# Substitutions in a nanobody directed at the protease Prp

The target is the ribosomal processing cysteine protease Prp from Clostridia.

Target sequence: MVRVEIFEDDAGRIAAFQVEGHAGFGESGEDLVCAAVSVLTQTAVLGLEHHLDASPEVEVDKGRLRCTLPVLTVKNAERAEVILRTMYLGLMAIAENYDQYIQVKMRRWTGC

Starting nanobody, numbered sequentially along its chain: EVQLVESGGGLVQAGGSLRLSCVASGINVEYHIMAWYRQPPGNERDWVATIGLLKTKYADSVKGRFTVSRDNAKNTLYLQMNSLEPEDTATYYCWDQNEEIWGQGTLVTVSS

This is the structural model for those sequences.
């Protein structure tokens, strides 16, 4: 099962996300859900790196991806929210159709 | 904190209509997969309807009579119940799949 955690700040904006069961962890090996999640999350990271003045902090361990936004200007924070919210919508669309293979949970972002 | 508060329940004659509301706080209903369940007296909770990002699903027993919707501006989920039958008598619960939480329920009684 792919587990996605979305960390929202007090304004309801996505500040970080974490994915477990990413690439090489699927119940059926190279299953479609793992590939779809990998494309969505990696595309979001690319979007953040390309469209923001500051790069996100990305941590990759075996079967785990964590992405944390840096402190951003107001304009860059809006761009980051559009990119991450679009990723979230895609993940939720997968979860709606494949609820046995993916879980998306919301968390409060506490900062650091 | 995340809270779901149902309202709009009451006594109604068979063939009548009611609209239930579920007001959410601590989440954004626009981005969540949410559902209505009902618990008839002395029975287990039964699934009624689910509203996702892409599609809405209904239990066979309520198709064509019940409609689930949401109002993002009010952060509220609705259940419109038409052509009510005595068998629809139950406590109705709102449920959020992303948070895995329930509301406290609202009682609907349908008299013949």
């Amino acid at each position: 099962m792919v587990r996605v955690e979305i960390f929202e700040d007090d304004a309801g904006r996505i500040a970080a996300f974490q994915v477990e069961g990413h690439a090489g962890f699927g119940e059926s090996g190279e299953d479609l859900v793992c590939a779809a999640v990998s494309v969505l999350t990696q595309t979001a990271v690319l979007g953040l790196e390309h469209h923001l003045d500051a790069s996100p902090e990305v941590e990759v361990d075996k079967g785990r991806l964590r992405c944390t936004l840096p402190v951003l200007t107001v304009k860059n924070a809006e761009r980051a929210e559009v990119i991450l919210r679009t990723m979230y919508l895609g993940l939720m669309a997968i979860a709606e159709n494949y609820d046995q293979y993916i879980q998306v949970k919301m968390r409060r972002w506490t900062g650091c | 904190e995340v809270q779901l508060v149902e309202s709009g329940g009451g006594l109604v004659q068979a063939g009548g209509s009611l609209r239930l509301s579920c007001v959410a706080s601590g989440i954004n209903v626009e981005y969540h997969i949410m559902a209505w369940y009902r618990q008839p007296p002395g029975n287990e909770r039964d699934w009624v309807a689910t509203i996702g990002l892409l599609k809405t699903k209904y239990a066979d027993s309520v198709k064509g009579r019940f409609t689930v919707s949401r109002d993002n501006a009010k952060n509220t989920l609705y259940l419109q119940m038409n052509s009510l039958e005595p068998e629809d008598t139950a406590t109705y619960y709102c449920w959020d799949q992303n948070e895995e939480i329930w509301g406290q329920g609202t009682l609907v009684t349908v008299s013949s």

All structures and binding effects described here are computed, not measured.

## Step 1: I33R

The starting nanobody is the first template, the best design so far against which a substitution is judged. Its I33, in CDR1, rests against the target's helical residues M92 and E96. I33R is predicted to strengthen binding and becomes the template.

The arginine exchanges those contacts for a salt bridge with target D99, while binder N98 gains a backbone hydrogen bond with target M106. A polar side chain probably suits these acidic surroundings better than isoleucine does.

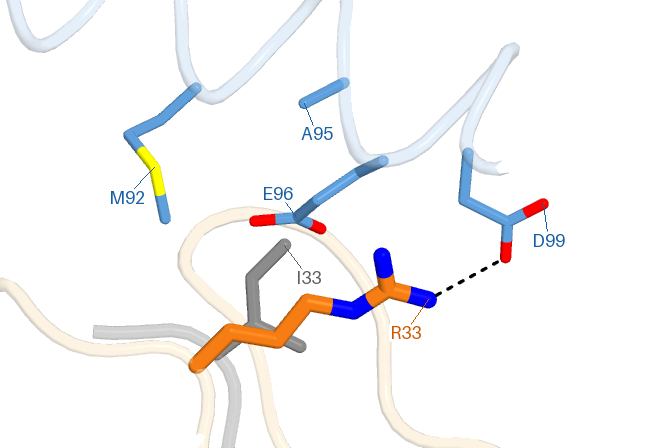
I33R beside target M92, E96 and D99, with the old side chain gray, the new one orange and target residues blue. Dashes in these pictures mark polar contacts in a single prediction; the discussion ignores those that don't recur across predictions.

## Step 2: N98Q

Binder N98, in CDR3, touches target M92 and M106 and hydrogen-bonds to the strand backbone at V104 and M106. Lengthening it with N98Q leaves predicted binding essentially unchanged, so the template stays.

Glutamine reproduces every contact, suggesting that the site accepts an amide at either length.

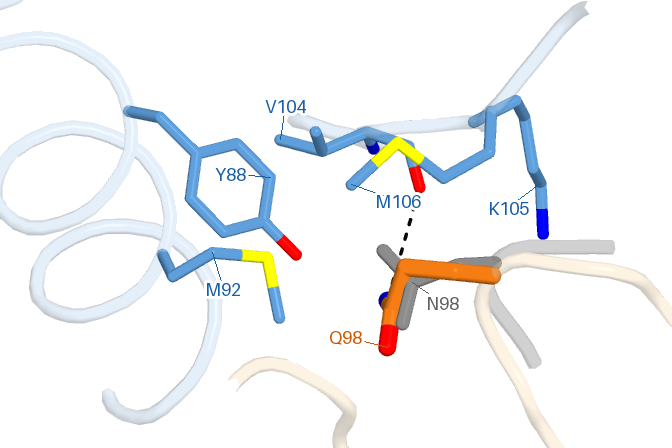
N98Q beside target M92, V104 and M106.

## Step 3: H32R

H32R replaces a CDR1 histidine that lies against target M106. The variant is predicted to bind more weakly and is set aside.

Arginine only grazes the methionine, the hydrogen bonds of binder N98 rearrange, and binder E99 loses a salt bridge with target R108. The compact histidine ring may help seat the neighboring CDR3.

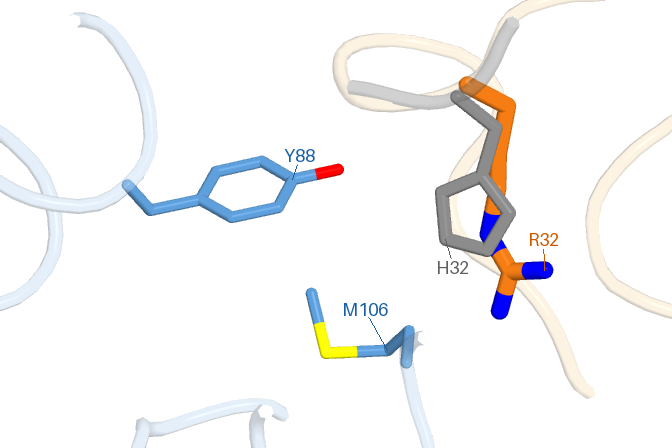
H32R near target Y88 and M106.

## Step 4: N98L

N98L puts a hydrocarbon of similar size in place of the amide that bonds to the backbone of target V104. The result is a large predicted loss, and asparagine stays.

Leucine touches more of the target, including Y88 and K105, and keeps the backbone pairing with M106. Its side chain cannot hydrogen-bond, however, and binder R33 also loses its salt bridge. Extra packing apparently cannot repay these polar interactions.

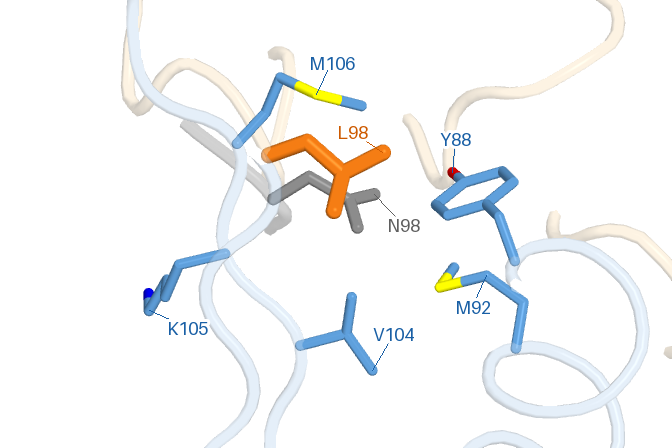
N98L among target Y88, M92, V104, K105 and M106.

## Step 5: H32Y and N98E

H32Y enlarges the ring lying on target M106, while N98E puts an acid where the amide bonds to target V104. Together they are predicted to diminish binding, and neither is kept.

Tyrosine retains the M106 contact and hydrogen-bonds to target E8, but glutamate makes neither of the former bonds to the strand. Salt bridges to target D99 and K105 also disappear. A carboxylate cannot donate a hydrogen bond as an amide can, which may contribute, though this step does not separate the two substitutions.

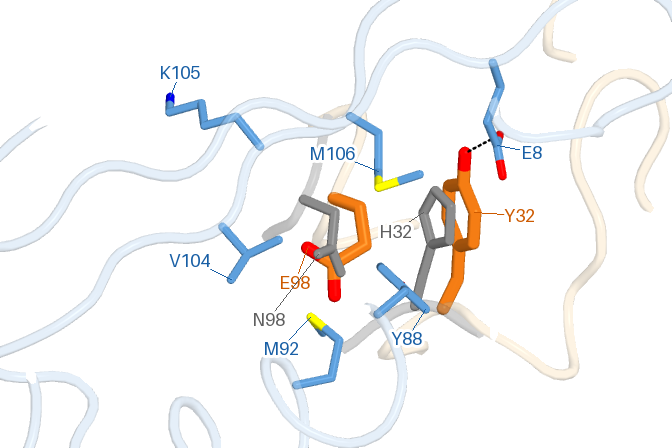
H32Y and N98E with target E8, V104, K105 and M106.

## Step 6: G52D

Binder G52, in CDR2, makes only glancing contact with target E96. G52D is far inferior by the score and is discarded.

The variant cannot be placed reliably on the target, so its contacts are unknown. Crowding, or repulsion between aspartate and target E96, is a plausible cause.

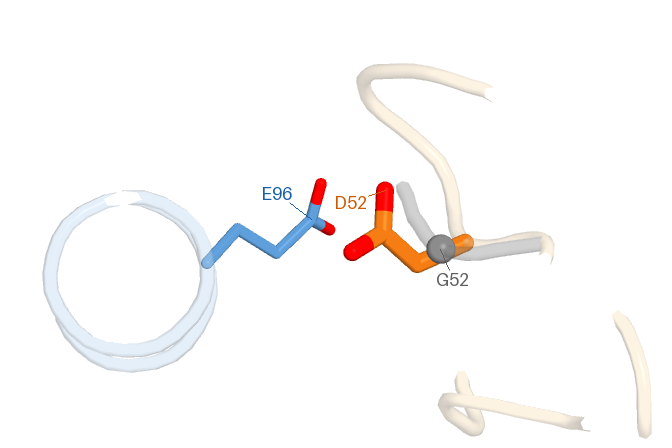
G52D laid onto the template's pose, near target E96.

## Step 7: E100D

E100D shortens a CDR3 acid that lies along target K105 and forms a salt bridge with it. Predicted binding is about the same, and the template keeps glutamate.

Aspartate scarcely reaches the lysine, which suggests that this salt bridge contributes little overall.

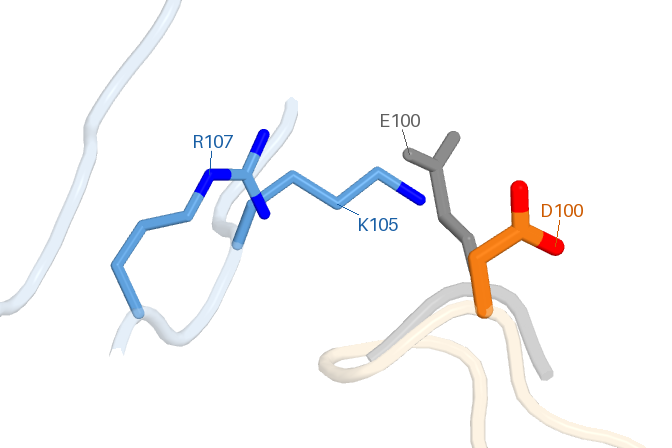
E100D near target K105 and R107.

## Step 8: N98S

N98S trades the amide that meets target M92, V104 and M106 for a small hydroxyl side chain. It is predicted to weaken binding greatly and is not adopted.

No dependable bound arrangement emerges. Serine may be too short to replace the amide, and the variants at this position together suggest that polarity alone is insufficient.

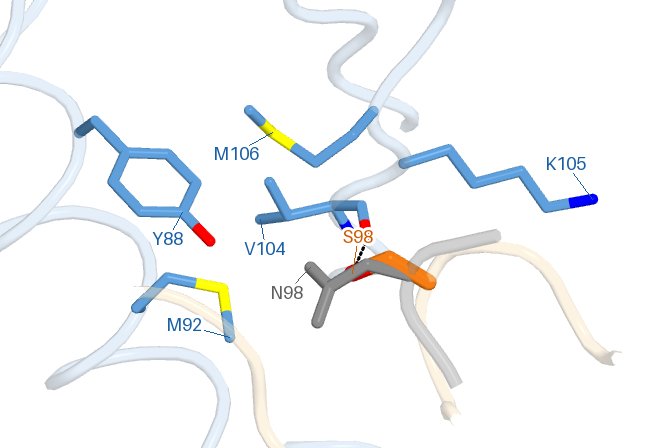
N98S with target M92, V104 and M106.

## Step 9: H32Y

H32Y, now made alone, replaces the histidine resting on target M106. The variant is inferior by the score, so histidine remains.

Tyrosine still touches M106, but shows no bond to target E8 here. As with H32R, binder N98 shifts its hydrogen bonds and binder E99 loses its salt bridge. Larger residues at position 32 seem to disturb how CDR3 meets the strand.

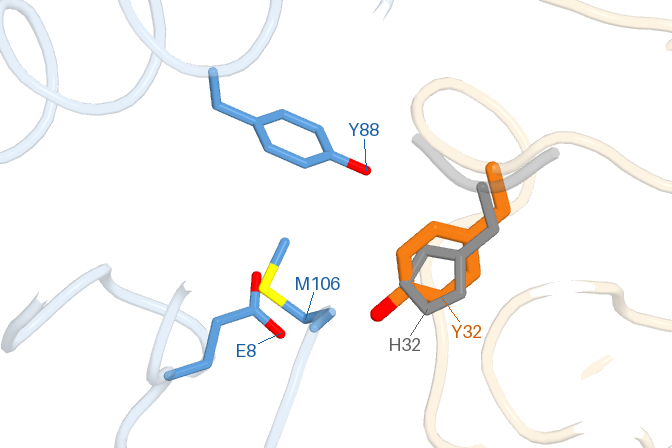
H32Y beside target E8, Y88 and M106.

## Step 10: L53R

Binder L53, in CDR2, covers target L89 and M92, and its backbone hydrogen-bonds to target E96. L53R brings a large predicted loss, leaving the template unchanged.

The modelled complex is too uncertain for contacts to be read. A charged group is probably a poor match for this nonpolar patch of helix.

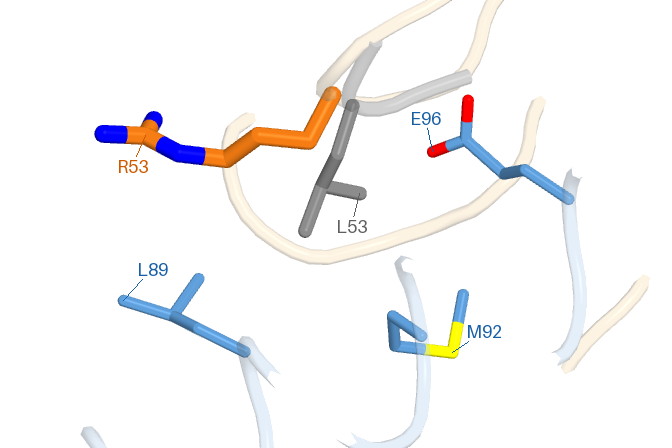
L53R near target L89, M92 and E96.

## Step 11: N28R

Binder N28, in CDR1, has no consistent partner on the target. N28R is predicted to boost binding and is carried forward.

Arginine reaches target E81 to form a salt bridge and hydrogen-bonds to the backbone of target G12. These additions apparently outweigh its proximity to the positively charged target R85.

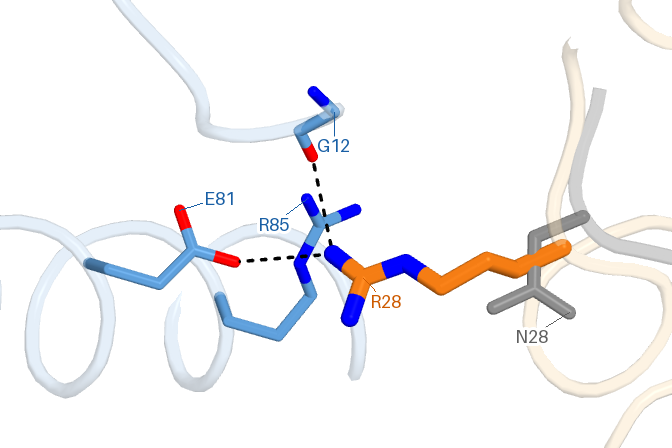
N28R with target G12, E81 and R85.

## Step 12: Y31H

Binder Y31, in CDR1, sits against target R85, Y88 and L89, with its backbone bonded to Y88. With Y31H, the nanobody is predicted to bind much more weakly, and tyrosine is retained.

Histidine preserves the hydrogen bond and the R85 contact but no longer packs against Y88 or L89. The smaller, more polar ring likely covers too little of the helix.

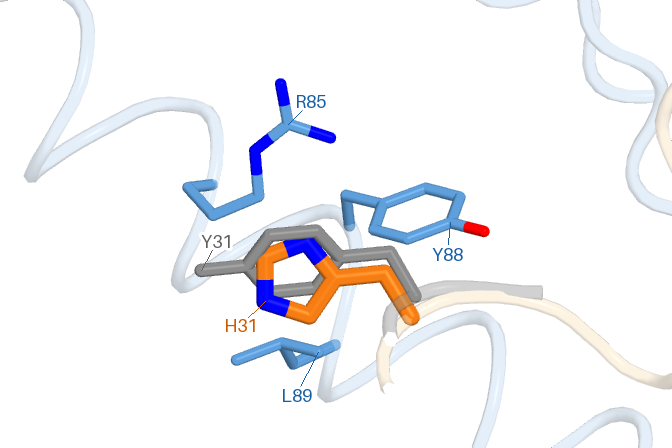
Y31H against target R85, Y88 and L89.

## Step 13: L54F

Binder L54, in CDR2, touches target A93 and E96 and bonds to the latter through its backbone. The L54F variant is predicted to bind more tightly and becomes the template.

Phenylalanine keeps these contacts and extends to target M92. Its broader surface seems to compensate for packing lost elsewhere, between binder L53 and target L89 and between binder N98 and target M92.

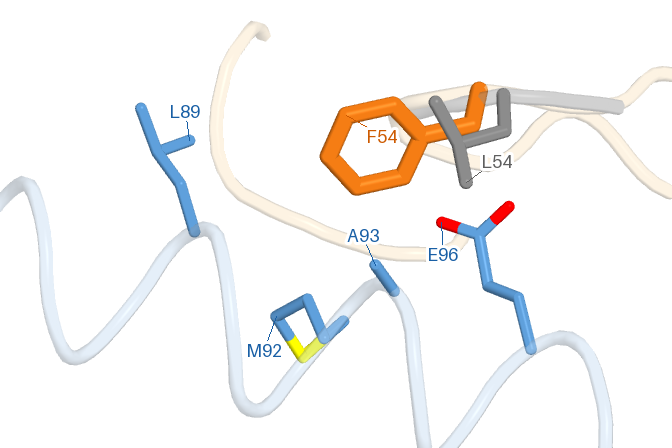
L54F beside target L89, M92, A93 and E96.

## Step 14: F54Y and E99G

F54Y adds a hydroxyl to the ring lying on target M92, A93 and E96, while E99G removes the CDR3 acid paired with target R108. The combination gives a predicted gain, and both enter the template.

Tyrosine keeps the ring's contacts and adds a hydrogen bond to the backbone of target L89. Glycine gives up the salt bridge and only brushes target M106 and R107, while the backbone of binder G26 now bonds to R108. Either substitution, or both, could be responsible.

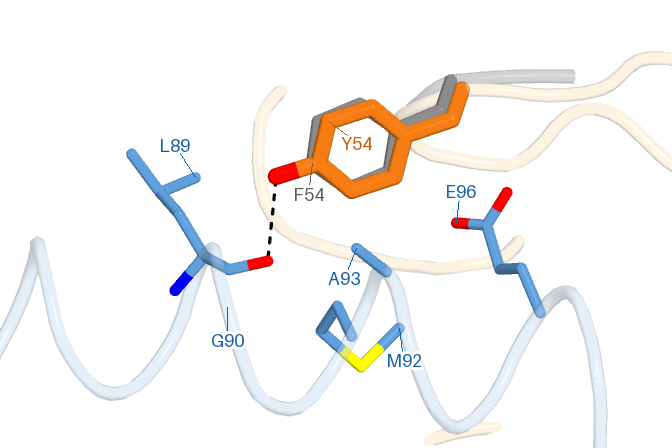
F54Y with target L89, M92, A93 and E96.

## Step 15: Y54L

Y54L restores the original leucine in place of the tyrosine spanning target L89 to E96, with binder G99 still present. This is predicted to diminish binding sharply, so tyrosine stays.

Leucine holds target A93 and E96 but loses the M92 contact and the bond to L89. That supports an aromatic ring here, without isolating the value of the hydroxyl.

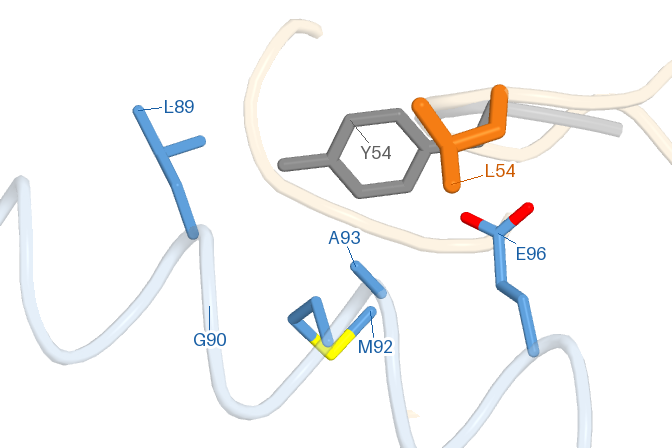
Y54L near target L89, M92, A93 and E96.

## Step 16: R33Q

Binder R33 now lies against target E96 and pairs with target D99. R33Q is about equal by the score, and the template keeps arginine.

Glutamine touches target M92 and E96 without a salt bridge, and binder G26 loses its bond to target R108. At least in this template, a long polar side chain appears sufficient without a charge.

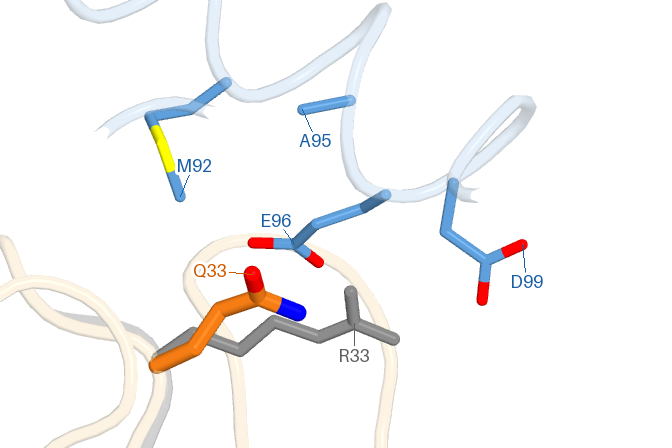
R33Q beside target M92, E96 and D99.

## The final design and what Prp wants from a binder

The best design is the template from step 14, carrying N28R, I33R, L54Y and E99G. It is predicted to bind far more tightly than the starting nanobody, and its interface is modelled with confidence.

Final sequence: EVQLVESGGGLVQAGGSLRLSCVASGIRVEYHRMAWYRQPPGNERDWVATIGLYKTKYADSVKGRFTVSRDNAKNTLYLQMNSLEPEDTATYYCWDQNGEIWGQGTLVTVSS

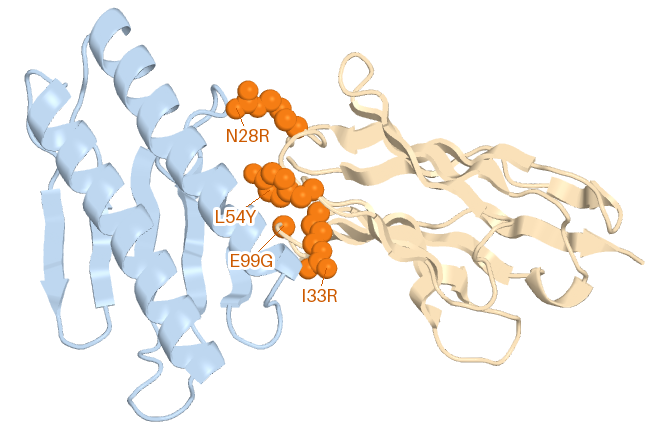
The final complex, with the target pale blue, the binder pale orange and side chains that differ from the start as orange spheres.

Against the target helix from R85 to E96, the predictions favor broad aromatic and nonpolar surfaces: tyrosine at binder position 31, leucine at 53 and an aromatic ring at 54, with the CDR2 backbone bonding to target E96. Along the target strand from V104 to M106, they favor histidine at binder position 32 and an amide at 98. Near the target's acidic residues, they favor arginine at binder position 28 and arginine or glutamine at 33. The salt bridges from binder positions 99 and 100 appear dispensable.

The predictions disfavor histidine at binder position 31, arginine or tyrosine at 32, aspartate in place of G52, arginine at 53, and loss of the amide at 98, even when its replacement touches more of the target.